A tyrosine on one of the target's helices sits at the heart of this binding site, in a surface that also offers an arginine, a tryptophan and several acidic side chains. The target is a DUF4272 domain-containing protein from the Telluria group, and the binder is a nanobody of 115 residues.

Target sequence: MEYLKSQNEEQLRALGVGVNLHLPCIESLEEVEPRSASDVAKQLVALSYMIRIGYDYPIAEAREGLAQLEILDILGSTAKKILESGELTEQQKIDLTWQAEAAQSLAWALGMTELDHTRPCDEDLADRTPFGEGEREFIQAAQLRPMSEIQQQVDLIYRMHWYAVNCRLVGEACVLNESIIRERRRALDWMYGVAEDWDQVPMDT

Starting nanobody: QVQLQESGGGLVQAGGSLRLSCAASGSSSSIYPMTWYRQAPGKQREWVATMLTARSILYASSVEGRFTLSRDNAKNTVYLQMNSLKPEDTAVYYCNLRRYGEQYWGQGTQVTVSS

In silico complex, binder last:
């Protein structure tokens, strides 16, 4: 784990991202239960529906689609409440549209795209995730990148998140977008098994 | 920093067609997602259609099959082709660009469908 930490710290310096040497190593693979390829694919399909709700797709139709796929259980508690109530706030719409950044991390883990933390998610990401047709086949065929690659990104995004938060707290400009990093960390931590609930976002300083 | 300008509104007979344009200027940011809303006098704003990507498009049930979104990336413009227009389509039509916590509105263009 110390090798992974020092390798990622070197990568951060090359990107112009400040390094906090006091941040610990992340959990080893023996300490976590990573999500399956099937679970990652289920979450990506579910986010595709939830992101569309953020752009006014009807909640009732999204709930029906997710129920037919039998994947409602993959969702966090906030998304479940939106689907059950049929209502969401303007802030919840904004939050749902940010889930596209979490979707980028899930899609990356499934080998569908690249993951560049200095840029927003792919503009055409929604075209690569099935919506309304082909979801079951997509989930069944899903394969993850090697867990060592996912582990490396979990460690990297953890350190990037600290830097983005630190820049905001001290009032300095940052080469990273804190919201992009936070949403991608949500997905990476969930996939690695360090976050049990999708809605859980670590508040590091 | 992004400005949106609607055009193409006007008066048309029921059963007719109009094409609305929403041109984006200012920032070099993407024109997606782009949403059309409409608001008739005394009514709440109604969602019409969203272009999430060039190929991932959502329509309200009231307009599906009659309205079509398209784009011209070279002109940073999204088009709303409105066919088989009905008097109930009469409204001010607004385009909206919403990405993350940033939101931009056009000034609106009036569409009037006479019976």
């Amino acid at each position: 784990m110390e090798y992974l930490k020092s390798q990622n710290e070197e990568q951060l310096r090359a990107l112009g991202v400040g390094v906090n040497l006091h941040l610990p190593c992340i959990e080893s693979l023996e300490e976590v239960e990573p999500r399956s390829a099937s679970d990652v694919a289920k979450q990506l399909v579910a986010l595709s529906y939830m992101i569309r709700i953020g752009y006014d797709y009807p909640i009732a139709e999204a709930r029906e689609g997710l129920a037919q796929l039998e994947i409602l259980d993959i969702l966090g508690s906030t998304a479940k409440k939106i689907l059950e109530s049929g209502e969401l706030t303007e802030q919840q719409k904004i939050d749902l549209t940010w889930q596209a950044e979490a979707a980028q991390s899930l899609a990356w883990a499934l080998g569908m795209t690249e993951l560049d933390h200095t840029r927003p998610c792919d503009e055409d990401l929604a075209d690569r995730t099935p919506f309304g047709e082909g979801e079951r086949e997509f989930i069944q065929a899903a394969q993850l990148r090697p867990m060592s690659e996912i582990q490396q990104q979990v460690d990297l995004i953890y350190r990037m998140h600290w830097y983005a938060v630190n820049c905001r707290l001290v009032g300095e400009a940052c080469v990273l977008n804190e919201s992009i990093i936070r949403e991608r960390r949500r997905a990476l931590d969930w996939m690695y098994g360090v976050a049990e609930d999708w809605d859980q976002v670590p508040m590091d300083t | 920093q992004v400005q949106l300008q609607e055009s193409g509104g006007g008066l048309v007979q029921a059963g007719g067609s109009l094409r609305l344009s929403c041109a984006a200027s200012g920032s070099s940011s993407s024109i997606y997602p782009m949403t059309w809303y409409r608001q008739a006098p005394g009514k709440q704003r109604e969602w019409v259609a969203t272009m999430l990507t060039a190929r991932s498009i959502l329509y309200a049930s009231s307009v599906e099959g009659r309205f079509t979104l398209s784009r011209d990336n070279a002109k940073n413009t999204v088009y709303l082709q409105m066919n088989s227009l009905k008097p109930e389509d009469t409204a001010v039509y607004y385009c909206n660009l919403r990405r993350y916590g940033e939101q931009y509105w056009g000034q609106g263009t009036q569409v009037t469908v006479s019976s």

Every structure here is a computer model, and every effect on binding is predicted from those models rather than measured.

At the start, that tyrosine, the target's Tyr55, is surrounded by the binder's Pro33, Thr50, Leu52 and Arg98, drawn from all three binding loops, CDR1 to CDR3. Numbering is sequential along each chain and follows no antibody scheme. Each round mutates the best design so far, called the template, and is judged against it.

## Round 1: S30L

The binder's Ser30, in CDR1, rests against the target's Glu123 and hydrogen bonds to it. What happens when S30L replaces its hydroxyl with a hydrocarbon branch?

Result: The mutation is predicted to be neutral, and the template stays. Leu30 only grazes Glu123, while the binder's Tyr100 picks up a contact with the target's Thr97. The serine's hydrogen bond seems to be worth little.

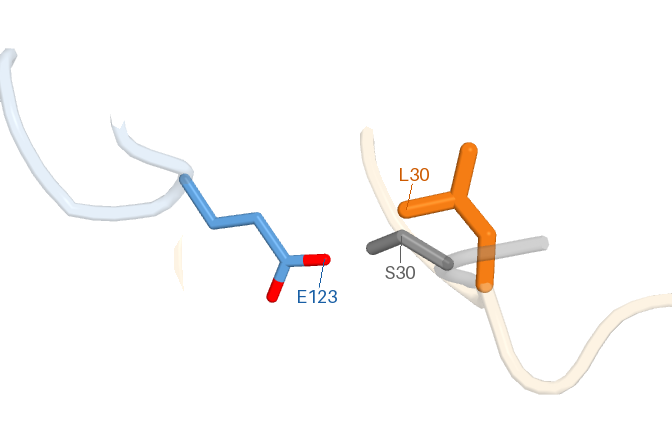
S30L beside the target's Glu123, with the old side chain in gray, the new one in orange and the target in blue. The close-ups each come from a single predicted structure, whose polar contacts are dashed; the text counts only contacts that most of the models share.

## Round 2: S56L

In CDR2, the binder's Ser56 hydrogen bonds to the target's Asp127. How does the same exchange, S56L, fare here?

Result: It is predicted to be strongly deleterious. Leu56 lies against the target's Ala126 and Asp127, but the hydrogen bond is gone. Covering a carboxylate without offering it a polar partner is probably costly.

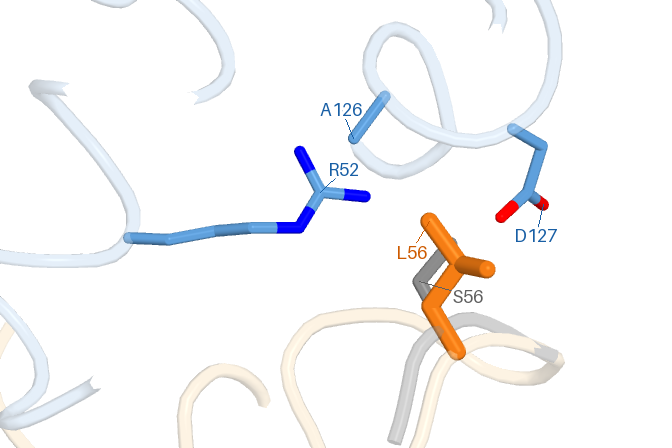
S56L with the target's Arg52, Ala126 and Asp127.

## Round 3: S56D and R98P

S56D puts an acid in place of the serine bonded to the target's Asp127. R98P removes a CDR3 arginine that touches the target's Tyr55 and hydrogen bonds to the backbone of Gly54. What do the two do together?

Result: The pair is predicted to be deleterious. The binder's Asp56 forms a salt bridge with the target's Arg52 but sits near the like charge of Asp127, and the binder's Arg55 no longer packs against that residue. Pro98 still meets Tyr55, without the backbone bond. Charge repulsion may contribute, but the two mutations' effects cannot be separated.

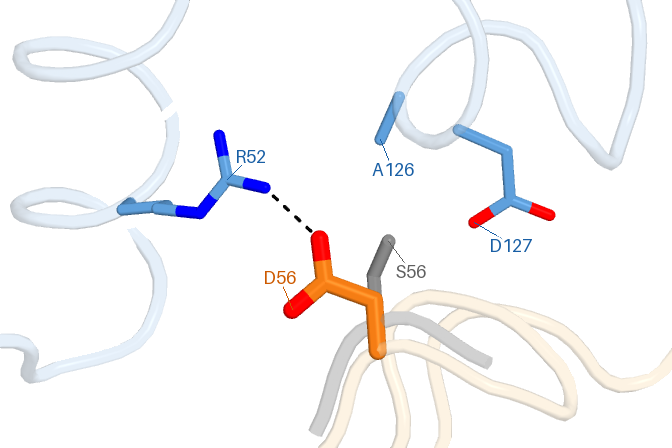
S56D among the target's Arg52, Ala126 and Asp127.

## Round 4: Y100D

The binder's Tyr100, in CDR3, lies against the target's Trp98 and Glu101 and hydrogen bonds to the latter. What follows from Y100D, which makes it small and acidic?

Result: A strongly deleterious effect is predicted. The nanobody cannot be placed reliably on the target, so there are no new contacts to read. Plausibly, the mutation both removes ring packing and brings a negative charge toward Glu101.

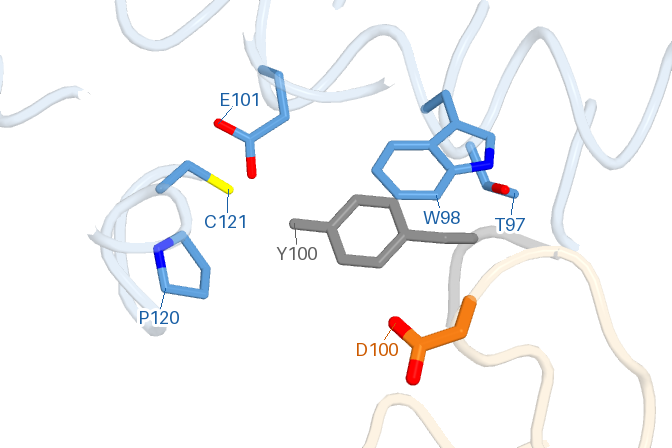
Y100D with target residues including Thr97, Trp98 and Glu101.

## Round 5: S30K

S30K sets a positive charge where the binder's Ser30 hydrogen bonds to the target's Glu123. How does the interface respond?

Result: The lysine is predicted to be deleterious. It touches Glu123 and forms a salt bridge with it, and the binder's Tyr100 gains contact with the target's Thr97. These contacts do not explain the loss, though a salt bridge may fail to repay the cost of immobilizing a long, well-hydrated side chain.

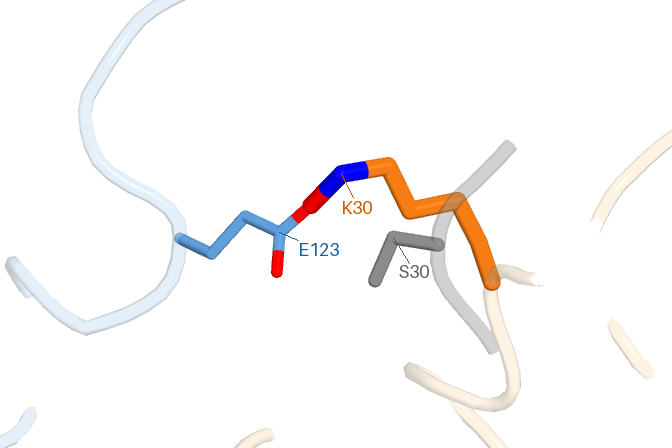
S30K next to the target's Glu123.

## Round 6: R98N

The binder's Arg98 reaches the backbone of the target's Gly54 and leans on Tyr55. What does shortening it and removing its charge, through R98N, do?

Result: The change is predicted to be neutral, so the template keeps its arginine. Asn98 loses the backbone hydrogen bond but stays against Tyr55, and the binder's Tyr100 again meets the target's Thr97. Neither that bond nor the charge appears essential.

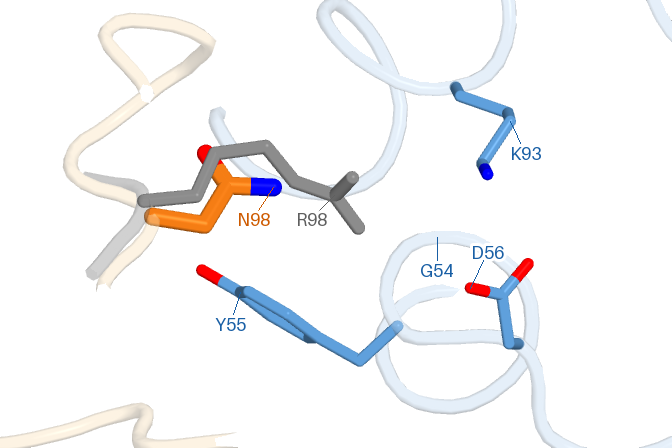
R98N with the target's Gly54, Tyr55, Asp56 and Lys93.

## Round 7: S56K

S56K exchanges the binder's short hydrogen bond partner for the target's Asp127 for a long, positive one. Which way does the prediction move?

Result: This mutation is predicted to be strongly deleterious, and no dependable model of the complex emerges. Lysine may be too long for the spot, and the target's nearby Arg52 could repel it.

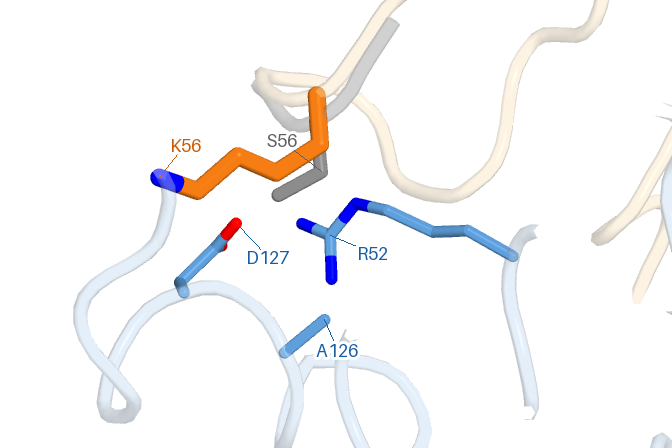
S56K shown with the target's Arg52, Ala126 and Asp127.

## Round 8: Y100T

The binder's Tyr100 presents a ring to the target's Trp98 and a hydrogen bond to Glu101. What comes of Y100T, which carries a hydroxyl on a much shorter side chain?

Result: Threonine is predicted to be deleterious. It keeps contact with Trp98 but loses Glu101 altogether, which suggests that the tyrosine's reach matters.

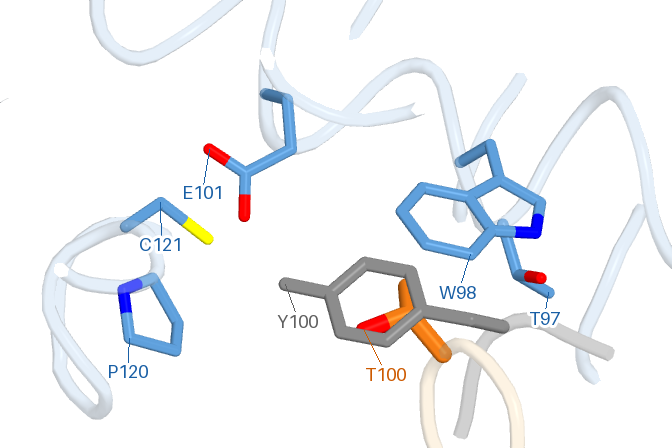
Y100T near the target's Thr97, Trp98 and Glu101.

## Round 9: S56N

With S56N, an amide replaces the hydroxyl that links the binder's Ser56 to the target's Asp127. How does it compare?

Result: The mutation is predicted to be beneficial, and it enters the template. Asn56 hydrogen bonds to both Asp127 and Arg52 of the target and rests on Ala126. An amide can donate and accept at once, which probably lets it join these opposite charges while repelling neither.

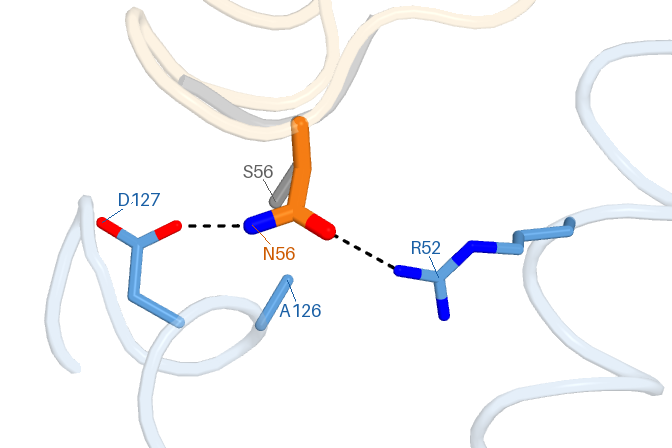
S56N alongside the target's Arg52, Ala126 and Asp127.

## Round 10: P33G and E102D

The binder's Pro33, in CDR1, sits against the target's Tyr55, whereas its Glu102, in CDR3, has no lasting contact with the target. What happens when P33G and E102D trim both?

Result: Together they are predicted to be strongly deleterious. Gly33 hardly reaches Tyr55, and Asp102 likewise finds no steady partner. Lost packing or a looser CDR1 could be responsible, although a cost from E102D cannot be excluded.

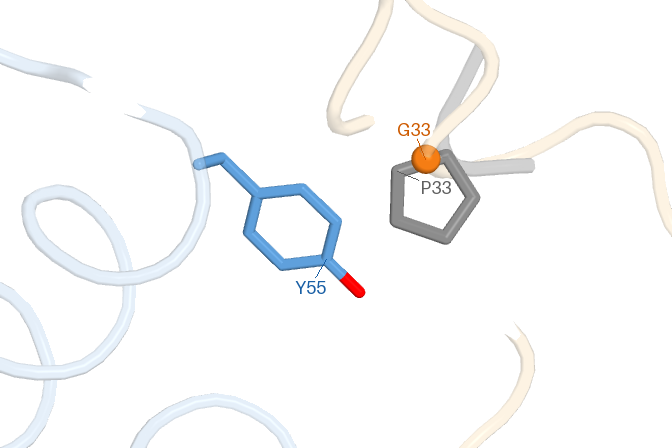
P33G beside the target's Tyr55.

## Round 11: L52Q

In CDR2, the binder's Leu52 nestles against the target's Arg52 and Tyr55. What is the effect of L52Q, a polar replacement of similar size?

Result: Glutamine is predicted to be strongly deleterious, and the binder's position becomes too uncertain to assign contacts. The likely inference is that the tyrosine ring and the arginine's hydrocarbon stem favor a nonpolar neighbor.

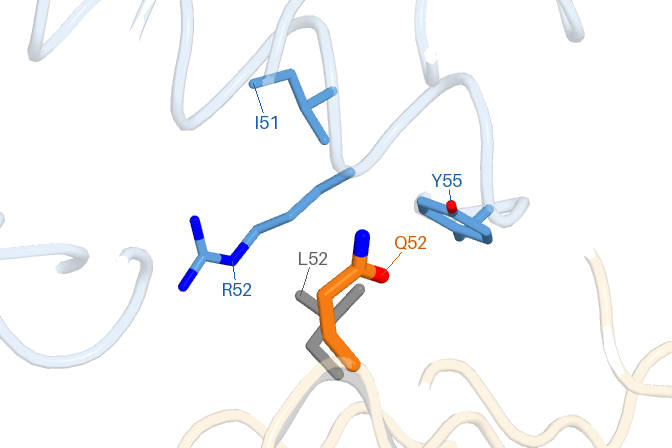
L52Q, with the variant laid onto the earlier design's pose, near the target's Ile51, Arg52 and Tyr55.

## Round 12: Y100K

In the current template, the binder's Tyr100 touches the target's Trp98, Glu101 and Pro120, still hydrogen bonding to Glu101. What does a positive charge, introduced by Y100K, bring?

Result: The effect is predicted to be strongly deleterious. Lys100 makes a salt bridge with Glu101 and touches both it and Trp98, but no longer Pro120. A flexible charged chain apparently cannot stand in for a broad, rigid ring.

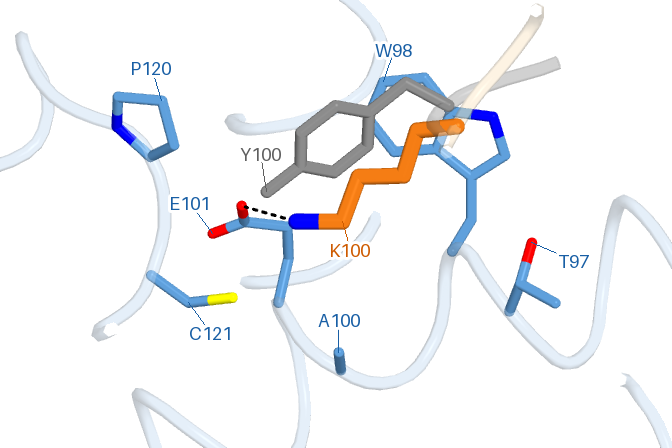
Y100K with target residues including Trp98, Glu101 and Pro120.

## Round 13: P33A

P33A leaves a methyl group where the binder's proline ring meets the target's Tyr55. How does the design fare?

Result: Alanine is predicted to be beneficial and joins Asn56 in the template. It maintains the packing against Tyr55, and the binder's Ile31 now touches the target's Glu123. A methyl may preserve the contact that glycine nearly loses while letting CDR1 settle in a way proline does not.

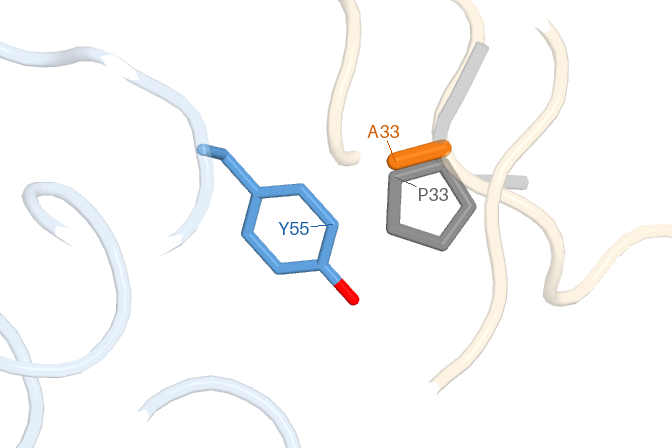
P33A next to the target's Tyr55.

## Round 14: S30R

The binder's Ser30 now only brushes the target's Glu123. What happens when S30R extends an arginine from this position?

Result: The mutation is predicted to be deleterious, and serine stays. Arg30 forms a salt bridge with Glu123 and a hydrogen bond to the backbone of the target's Cys121. As with lysine, the added contacts leave the outcome unexplained.

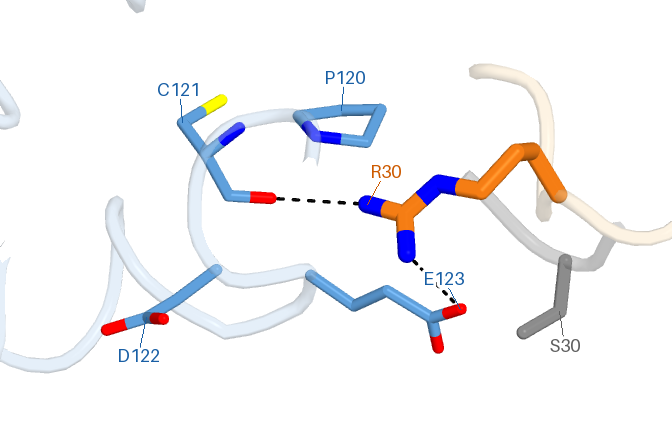
S30R, with the old binder laid onto the new pose, near the target's Pro120, Cys121, Asp122 and Glu123.

## Round 15: A54P and L58W

In CDR2, the binder's Ala54 has no steady target contact, while its Leu58 lies against the target's Arg52 and Tyr57. A54P restricts the backbone, and L58W installs a large aromatic ring. What is their combined effect?

Result: The pair is predicted to be beneficial, and both mutations are kept. Trp58 retains the leucine's partners, adds packing against the target's Tyr55 and hydrogen bonds to its backbone. Pro54 makes no lasting contact. Some packing is lost: the binder's Thr50 with the target's Tyr55, its Leu52 with Arg52, and its Asn56 with Ala126. The broad indole may fit this patch better, and proline may steady the loop, but neither mutation is tested alone.

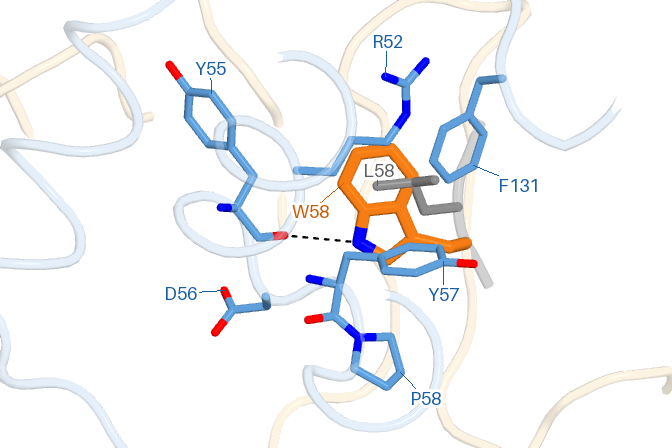
L58W among target residues including Arg52, Tyr55 and Tyr57.

## What the predictions favor

The best design overall carries P33A, A54P, S56N and L58W. Together these are predicted to be strongly beneficial relative to the start, and the interface is modelled with confidence.

Final nanobody: QVQLQESGGGLVQAGGSLRLSCAASGSSSSIYAMTWYRQAPGKQREWVATMLTPRNIWYASSVEGRFTLSRDNAKNTVYLQMNSLKPEDTAVYYCNLRRYGEQYWGQGTQVTVSS

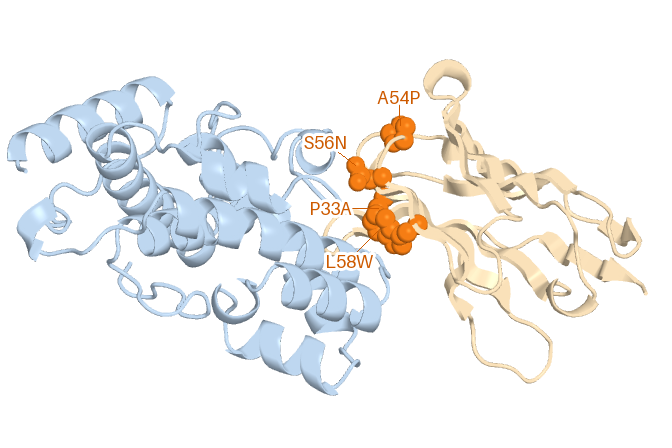
The whole final complex, with the target in pale blue, the binder in pale orange and the side chains that differ from the start as orange spheres.

The predictions favor a binder that encloses the target's Tyr55, with a small alanine at binder position 33, a nonpolar leucine at 52, and tryptophan at 58, the last tested only alongside Pro54. The binder's Thr50 hydrogen bonds to that tyrosine's backbone, and its framework residues Tyr37 and Trp47 meet the target's Asp56, though these contacts go untested. At binder position 98, arginine and asparagine both touch Tyr55 and serve about equally.

Between the target's Arg52 and Asp127, the preference is for a compact, uncharged hydrogen bonding residue at binder position 56, with asparagine the best of those tried. The binder's Thr53 and Arg55 also contact Asp127. Against the target's Trp98 and Glu101, binder position 100 does best with tyrosine, which supplies both a ring and a far-reaching hydroxyl.

On the binder, the predictions argue against leucine or lysine at 56, glutamine at 52, short or charged replacements at 100, and long positive side chains at 30. Glycine at 33, aspartate at 56 and proline at 98 are suspect too, though each appears only in a pair of mutations. Although the site is rich in acids, every lysine or arginine introduced near them lowers predicted binding, even when a salt bridge forms.